# Design review: a nanobody against a bacterial plasmid stabilization protein

The target is a bacterial plasmid stabilization protein: MDIFNVRMTQAATDDLEDISDKLREQIISDIRSLSINPFPSRSGIKKLKGFKPPLYRLRSGDYRVLYRIENNTVTIMRAIDRKELERIIKRLKL

The starting nanobody, numbered sequentially rather than by an antibody scheme, is: DVQLVESGGGLVQPGGSLRLSCAASGFTISLRVMGWFRQAPGKEREFIGAINWLDGTTYYAISERGRFTISRDNSKNTLYLQMNSLRPEDTAVYYCAANQGDYTTEPREESFLYWGQGTLVTVSS

All structures and binding outcomes here are computed predictions, not measurements.

## CDR2 and CDR3 along the target's strand

Trial 1 changes the binder's tryptophan 53 to arginine in CDR2 and aspartate 102 to tyrosine in CDR3, and predicted binding is greatly reduced. In the starting design, Trp53 rests on the target's strand residues Val6 and Met8, while Asp102 forms a salt bridge with target Arg7. The variant cannot be placed reliably. Putting a charge on a hydrophobic patch and removing an ion pair could both contribute.

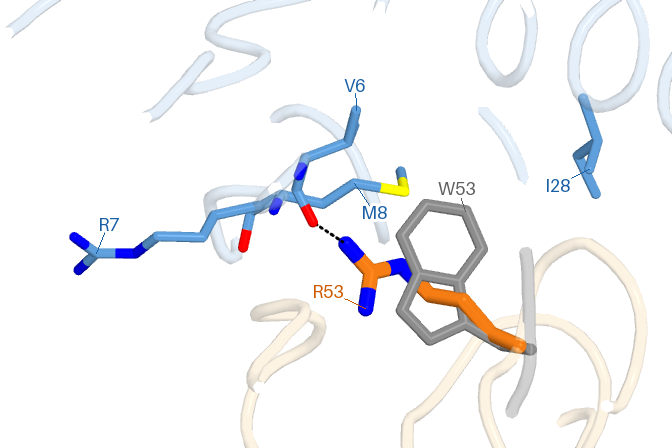
Tryptophan 53 to arginine, with the old side chain gray, the new one orange, and target Val6, Arg7, Met8 and Ile28 blue. Dashes in these pictures mark polar contacts in a single prediction; some don't hold up in repeat predictions, and the text doesn't count them.

Trial 2 changes threonine 105 to asparagine and leucine 113 to glycine, both in CDR3, and scores far above the start. Neither original residue holds a steady contact. Asn105 hydrogen-bonds to the backbone of target Val6, including a main-chain pairing of the kind that joins strands, while Gly113 stays off the target. Binder Trp53 also gains target Ile31, and Asp102 gains target Thr9 and a hydrogen bond to the Gln10 backbone. Better strand pairing is a plausible cause, though neither change is tested alone. Both carry forward.

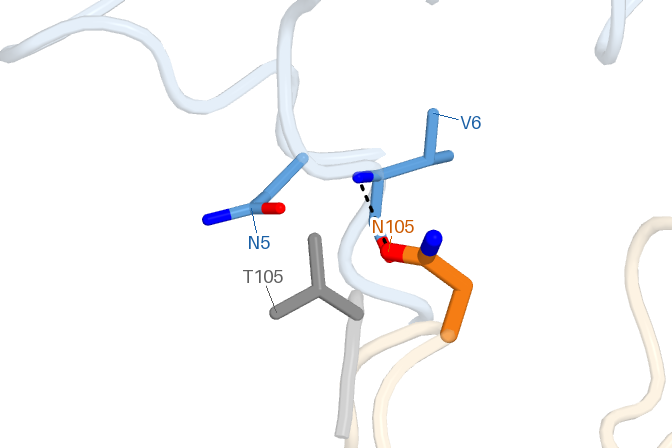
Threonine 105 to asparagine beside target Asn5 and Val6, with the old binder laid onto the new pose.

Trial 3, tryptophan 53 to valine with glycine 101 to leucine in CDR3, scores far below the best design so far. Trp53 covers target Val6, Met8 and Ile31, and Gly101 grazes Met8 and Gln10. No dependable complex emerges, perhaps because valine underfills the patch or leucine crowds the strand.

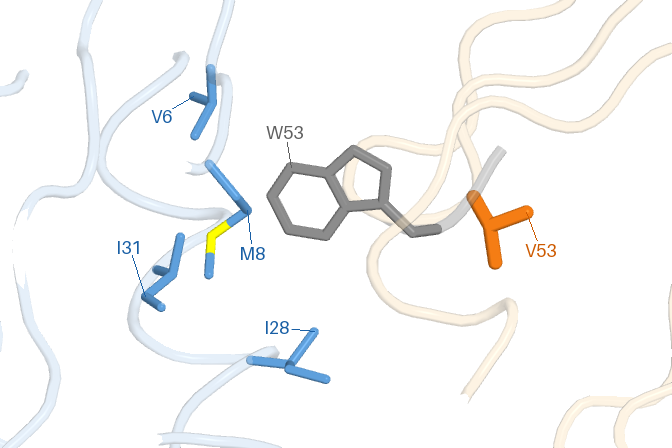
Tryptophan 53 to valine among target Val6, Met8, Ile28 and Ile31.

In trial 4, changing leucine 54 to isoleucine in CDR2 is expected to reduce affinity. Leu54 lies between strand and helix, against target Val6, Ile31 and Arg32, with a backbone hydrogen bond to that arginine. Isoleucine keeps everything except the Ile31 contact. The two are similarly hydrophobic, so shape is the likely issue: isoleucine branches closer to the backbone.

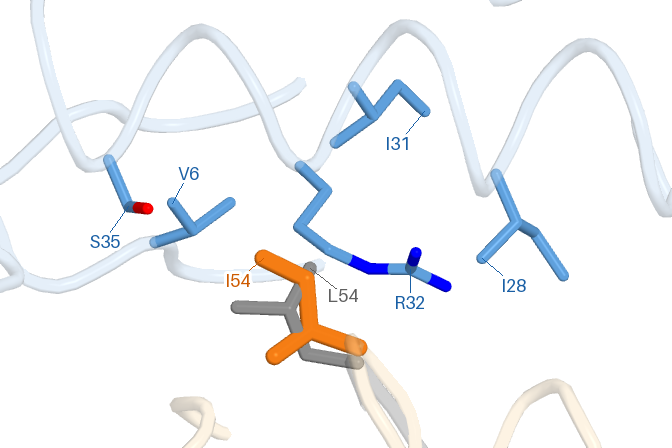
Leucine 54 to isoleucine near target Val6, Ile31 and Arg32.

Trial 5 changes glycine 101 to alanine, and predicted binding is reduced. Alanine turns a glancing contact with target Gln10 into a firmer one, but binder Trp53 loses target Ile31 and binder Asp102 loses Thr9. Even a methyl group here appears to shift how the neighboring residues sit.

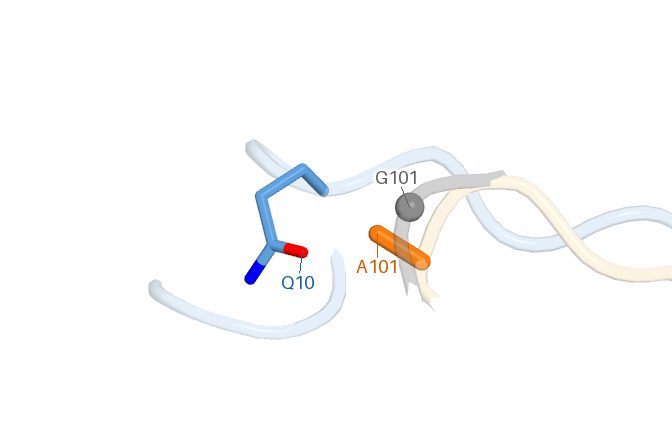
Glycine 101 to alanine next to target Gln10.

## The loops facing the strand and helices

Trial 6 combines arginine 32 to tryptophan in CDR1, tryptophan 53 to isoleucine and asparagine 105 to threonine, and is expected to reduce affinity sharply. Binder Arg32, which pairs with target Glu17 in the starting design, only brushes Gln10 and Thr13 in the best design so far. The variant has no reliable binding position. Losing the ring over target Val6, Met8 and Ile31 may matter, as may restoring a threonine that earlier made no bond to Val6.

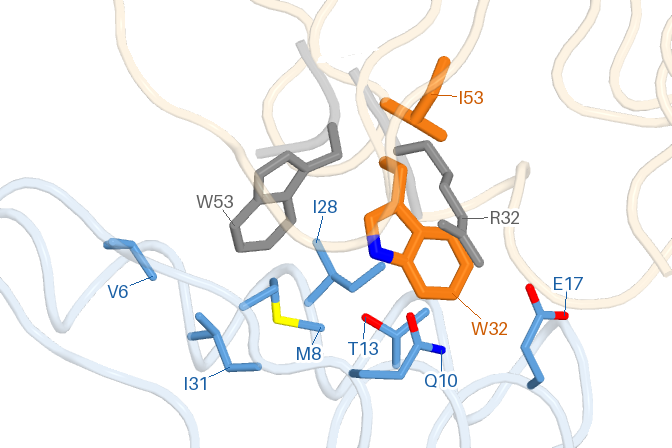
Arginine 32 to tryptophan and tryptophan 53 to isoleucine, laid onto the earlier pose near target Val6, Met8, Gln10 and Thr13.

Trial 7 changes arginine 32 to tyrosine, leucine 54 to tyrosine and glycine 101 to serine. Predicted binding is much reduced, and the model cannot settle on a complex. Tyrosine may be too bulky for Leu54's place against target Val6 and Ile31, and serine adds a side chain near Gln10, where alanine is already unfavorable.

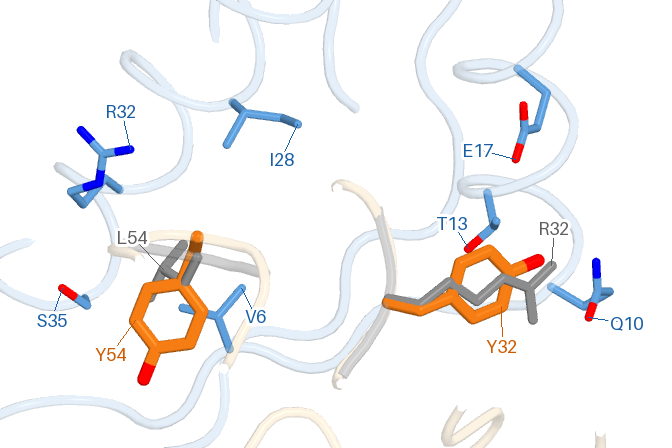
Leucine 54 to tyrosine and arginine 32 to tyrosine, overlaid on the earlier pose with target Val6, Gln10, Thr13 and Arg32.

With tryptophan 53 to leucine and glycine 113 to lysine, trial 8 scores far below the best design so far. Leu53 makes a backbone hydrogen bond to target Arg32 but gives up Val6, Met8 and Ile31, and Lys113 finds no steady partner. Elsewhere, binder Leu31, Asp55 and Asp102 lose target Arg24, Arg32 and Thr9, respectively. Binder Arg72 also approaches the like charge of target Arg32. Binder Arg32 regains its salt bridge to Glu17 and Leu54 reaches Met8, apparently too little to compensate.

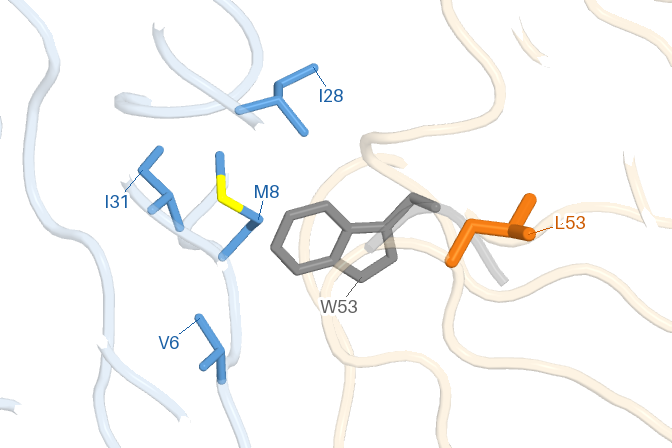
Tryptophan 53 to leucine among target Val6, Met8, Ile28 and Ile31.

Trial 9 changes leucine 31 to glycine in CDR1, tryptophan 53 to phenylalanine and asparagine 105 to proline, greatly reducing predicted binding. Leu31 nestles among the target's helical residues Leu16, Glu17, Arg24 and Ile28. The variant's placement is uncertain, but each change has a plausible cost. Glycine empties that site, phenylalanine offers a smaller ring, and proline lacks the backbone NH used in strand pairing.

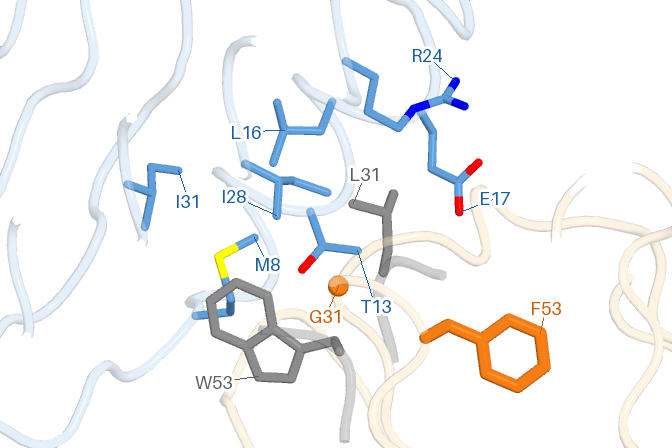
Leucine 31 to glycine and tryptophan 53 to phenylalanine, laid onto the earlier pose with target Met8, Leu16, Arg24 and Ile28.

Trial 10, aspartate 55 to glutamate in CDR2, scores below the best design so far. Both side chains lie against target Arg32, but the longer glutamate also comes near target Asp2. Repulsion between the acids may contribute, although Asp55 itself sits near Asp2 in the starting design.

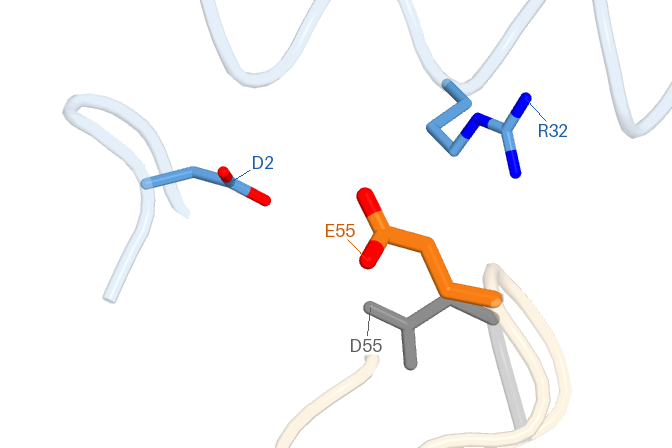
Aspartate 55 to glutamate with target Asp2 and Arg32.

Trial 11 changes aspartate 102 to arginine, asparagine 105 to leucine and glutamate 106 to aspartate, all in CDR3, and a large loss of affinity is expected. Beforehand, Asp102 engages target Arg7, Thr9 and Gln10, Asn105 bonds to Val6, and Glu106 skims Asn5. No trustworthy arrangement is found afterward. Arg102 could repel its predecessor's salt-bridge partner, Arg7, and leucine's side chain cannot hydrogen-bond.

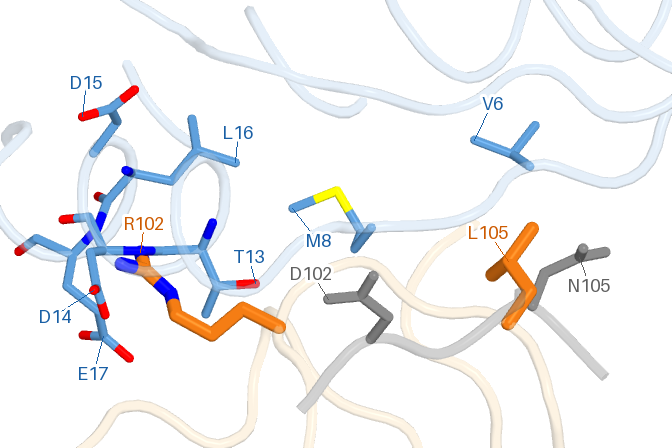
Aspartate 102 to arginine and asparagine 105 to leucine, overlaid on the earlier pose near target Val6, Met8 and Thr13.

In trial 12, leucine 31 to histidine, glycine 101 to leucine and asparagine 105 to aspartate together reduce predicted binding steeply. The bound position is unresolved. Possible causes are a polar ring beside target Leu16 and Ile28, added bulk near Met8 and Gln10, and a negative charge against the Val6 backbone.

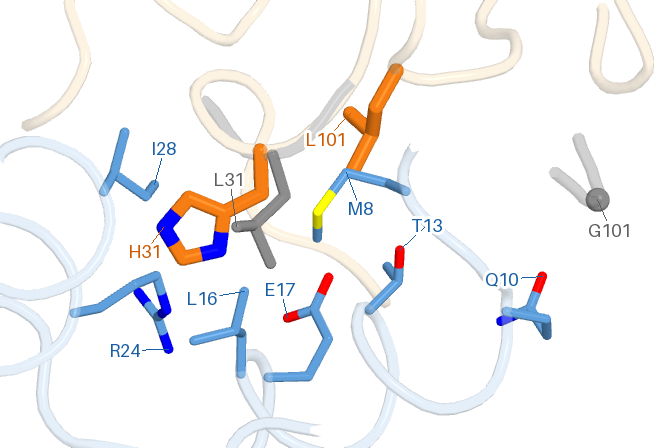
Leucine 31 to histidine and glycine 101 to leucine, laid onto the earlier pose with target Met8, Gln10, Leu16 and Ile28.

Trial 13 changes only leucine 54 to aspartate and scores far below the best design so far. Leucine's contacts with target Val6, Ile31 and Arg32 give way to a complex too uncertain to interpret. Despite the nearby arginine, this site seems to need a hydrophobic side chain, probably because burying a carboxylate against valine and isoleucine is costly.

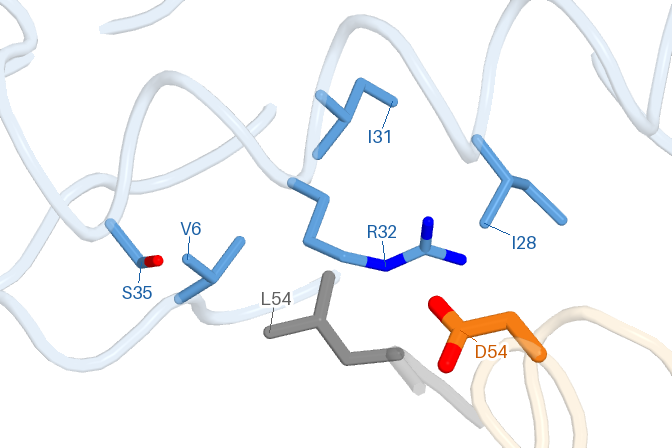
Leucine 54 to aspartate, overlaid on the earlier pose beside target Val6, Ile31 and Arg32.

Trial 14 changes leucine 31 to tryptophan and arginine 32 to histidine, and predicted binding is strongly reduced. The model gives no firm placement. Tryptophan may overfill leucine's space among target Leu16, Glu17, Arg24 and Ile28. Binder Arg32 has only light contact with Gln10 and Thr13, but its replacement could still share the cost.

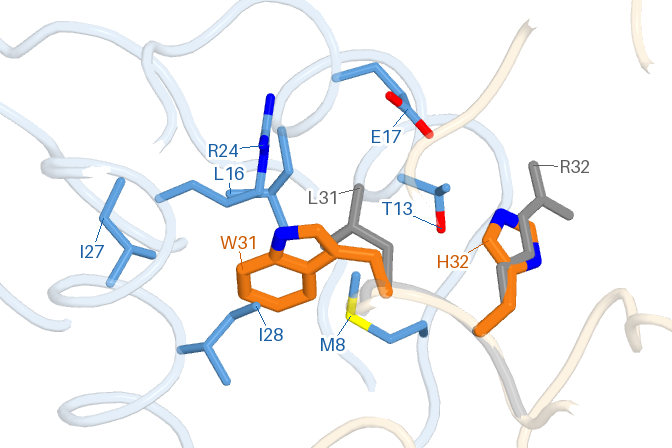
Leucine 31 to tryptophan and arginine 32 to histidine, laid onto the earlier pose near target Thr13, Leu16, Glu17 and Ile28.

Trial 15 brings together leucine 31 to isoleucine, asparagine 52 to arginine in CDR2 and asparagine 105 to leucine. It is expected to reduce affinity greatly, and yields no reliable complex. Asn52 has no lasting target contact, but an arginine there might disturb neighboring Trp53. The other changes alter the shape presented to the target's helices and remove the amide beside target Val6.

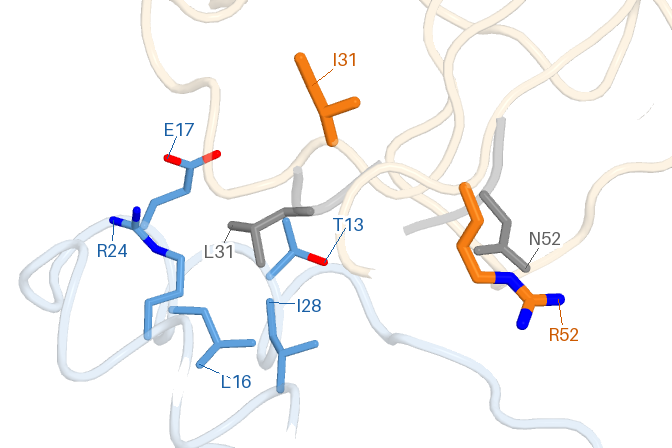
Leucine 31 to isoleucine and asparagine 52 to arginine, overlaid on the earlier pose with target Leu16, Glu17, Arg24 and Ile28.

## The rim of the interface and the CDR3 contacts

Trial 16 changes glutamine 100 to lysine in CDR3, and predicted binding is improved. Neither residue touches the target consistently, so the contacts do not explain the gain. Lys100 carries forward.

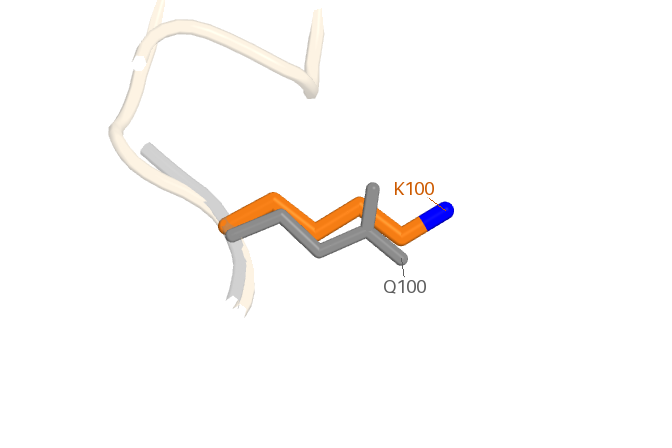
Glutamine 100 to lysine, with no target residue close enough to draw.

Trial 17 changes serine 30 to glycine in CDR1, along with asparagine 99 to serine and serine 111 to aspartate in CDR3, and is expected to enhance affinity. None of the old residues holds a target contact, and of the new ones only Gly30 grazes target Ile28. Binder Gly101 gains a backbone hydrogen bond to target Gln10, while Asp102 no longer rests against Arg7. The loops may settle differently, but no single change can be credited. All three carry forward.

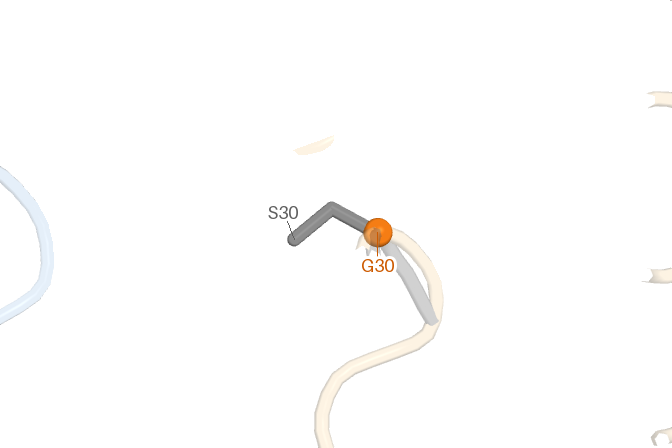
Serine 30 to glycine, with no target residue within drawing range.

Trial 18 changes leucine 31 to aspartate, aspartate 102 to leucine and tyrosine 103 to arginine, and scores far below the best design so far. In that design, Asp102 meets target Thr9 and the Gln10 backbone. Tyr103 lies against target Met8, pairs with its backbone and hydrogen-bonds to Thr13. The variant cannot be positioned with confidence, plausibly because it brings charges to both Met8 and the hydrophobic site around Leu16 and Ile28.

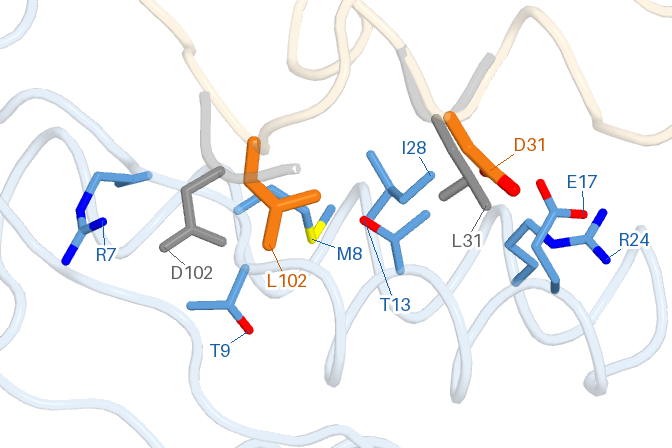
Leucine 31 to aspartate and aspartate 102 to leucine, laid onto the earlier pose near target Arg7, Thr9, Glu17 and Ile28.

In trial 19, leucine 54 to histidine and tyrosine 103 to phenylalanine leave predicted binding much reduced. His54 still touches target Arg32 but loses Val6, Ile31 and the backbone hydrogen bond. Phe103 keeps the interactions with target Met8 but lacks the hydroxyl to bond with Thr13. Either loss, or both, could account for the result.

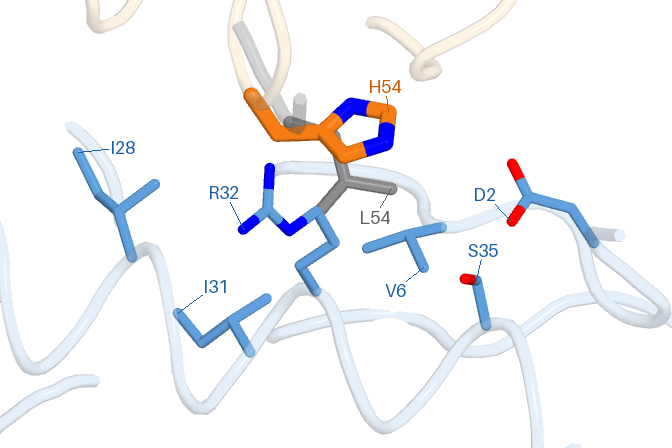
Leucine 54 to histidine near target Val6, Ile31 and Arg32.

## The whole interface

The best design overall comes from trial 17 and scores far above the start. It carries serine 30 to glycine, asparagine 99 to serine, glutamine 100 to lysine, threonine 105 to asparagine, serine 111 to aspartate and leucine 113 to glycine, and its interface is confidently predicted.

Its sequence is: DVQLVESGGGLVQPGGSLRLSCAASGFTIGLRVMGWFRQAPGKEREFIGAINWLDGTTYYAISERGRFTISRDNSKNTLYLQMNSLRPEDTAVYYCAASKGDYTNEPREEDFGYWGQGTLVTVSS

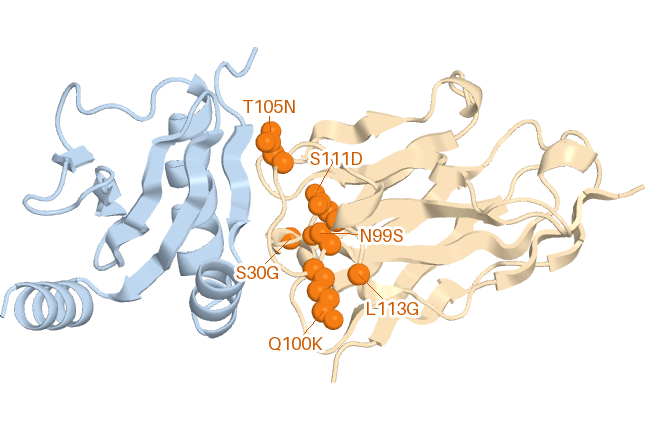
The final complex, with the target pale blue, the binder pale orange and side chains that differ from the start as orange spheres.

The predictions favor a binder that combines hydrophobic contact across the target's helices and strand with hydrogen bonds along that strand. In CDR1, Leu31 fits among target Leu16, Glu17, Arg24 and Ile28, supported by Thr28, which bonds to Glu17 and rests on Arg24. In CDR2, the large ring of Trp53 covers target Val6, Met8 and Ile31, and Leu54 spans Val6, Ile31 and Arg32. The case for leucine at 54 is direct, whereas positions 31 and 53 are changed only alongside others.

In CDR3, the favored residues are glycine at 101 and aspartate at 102 for bonds to target Gln10, tyrosine at 103 for Met8 and Thr13, and asparagine at 105 for the Val6 backbone. Thr104 lies against target Arg7. The starting salt bridges appear dispensable, since the final interface lacks them, and every predicted gain comes from positions that previously had no steady target contact.

The predictions argue against a negative charge or branching near the backbone at 54, a side chain at 101 and a longer acid at 55. With less certainty, they also argue against resizing or charging Leu31 and Trp53, or removing the hydrogen-bonding groups of Tyr103 and Asn105.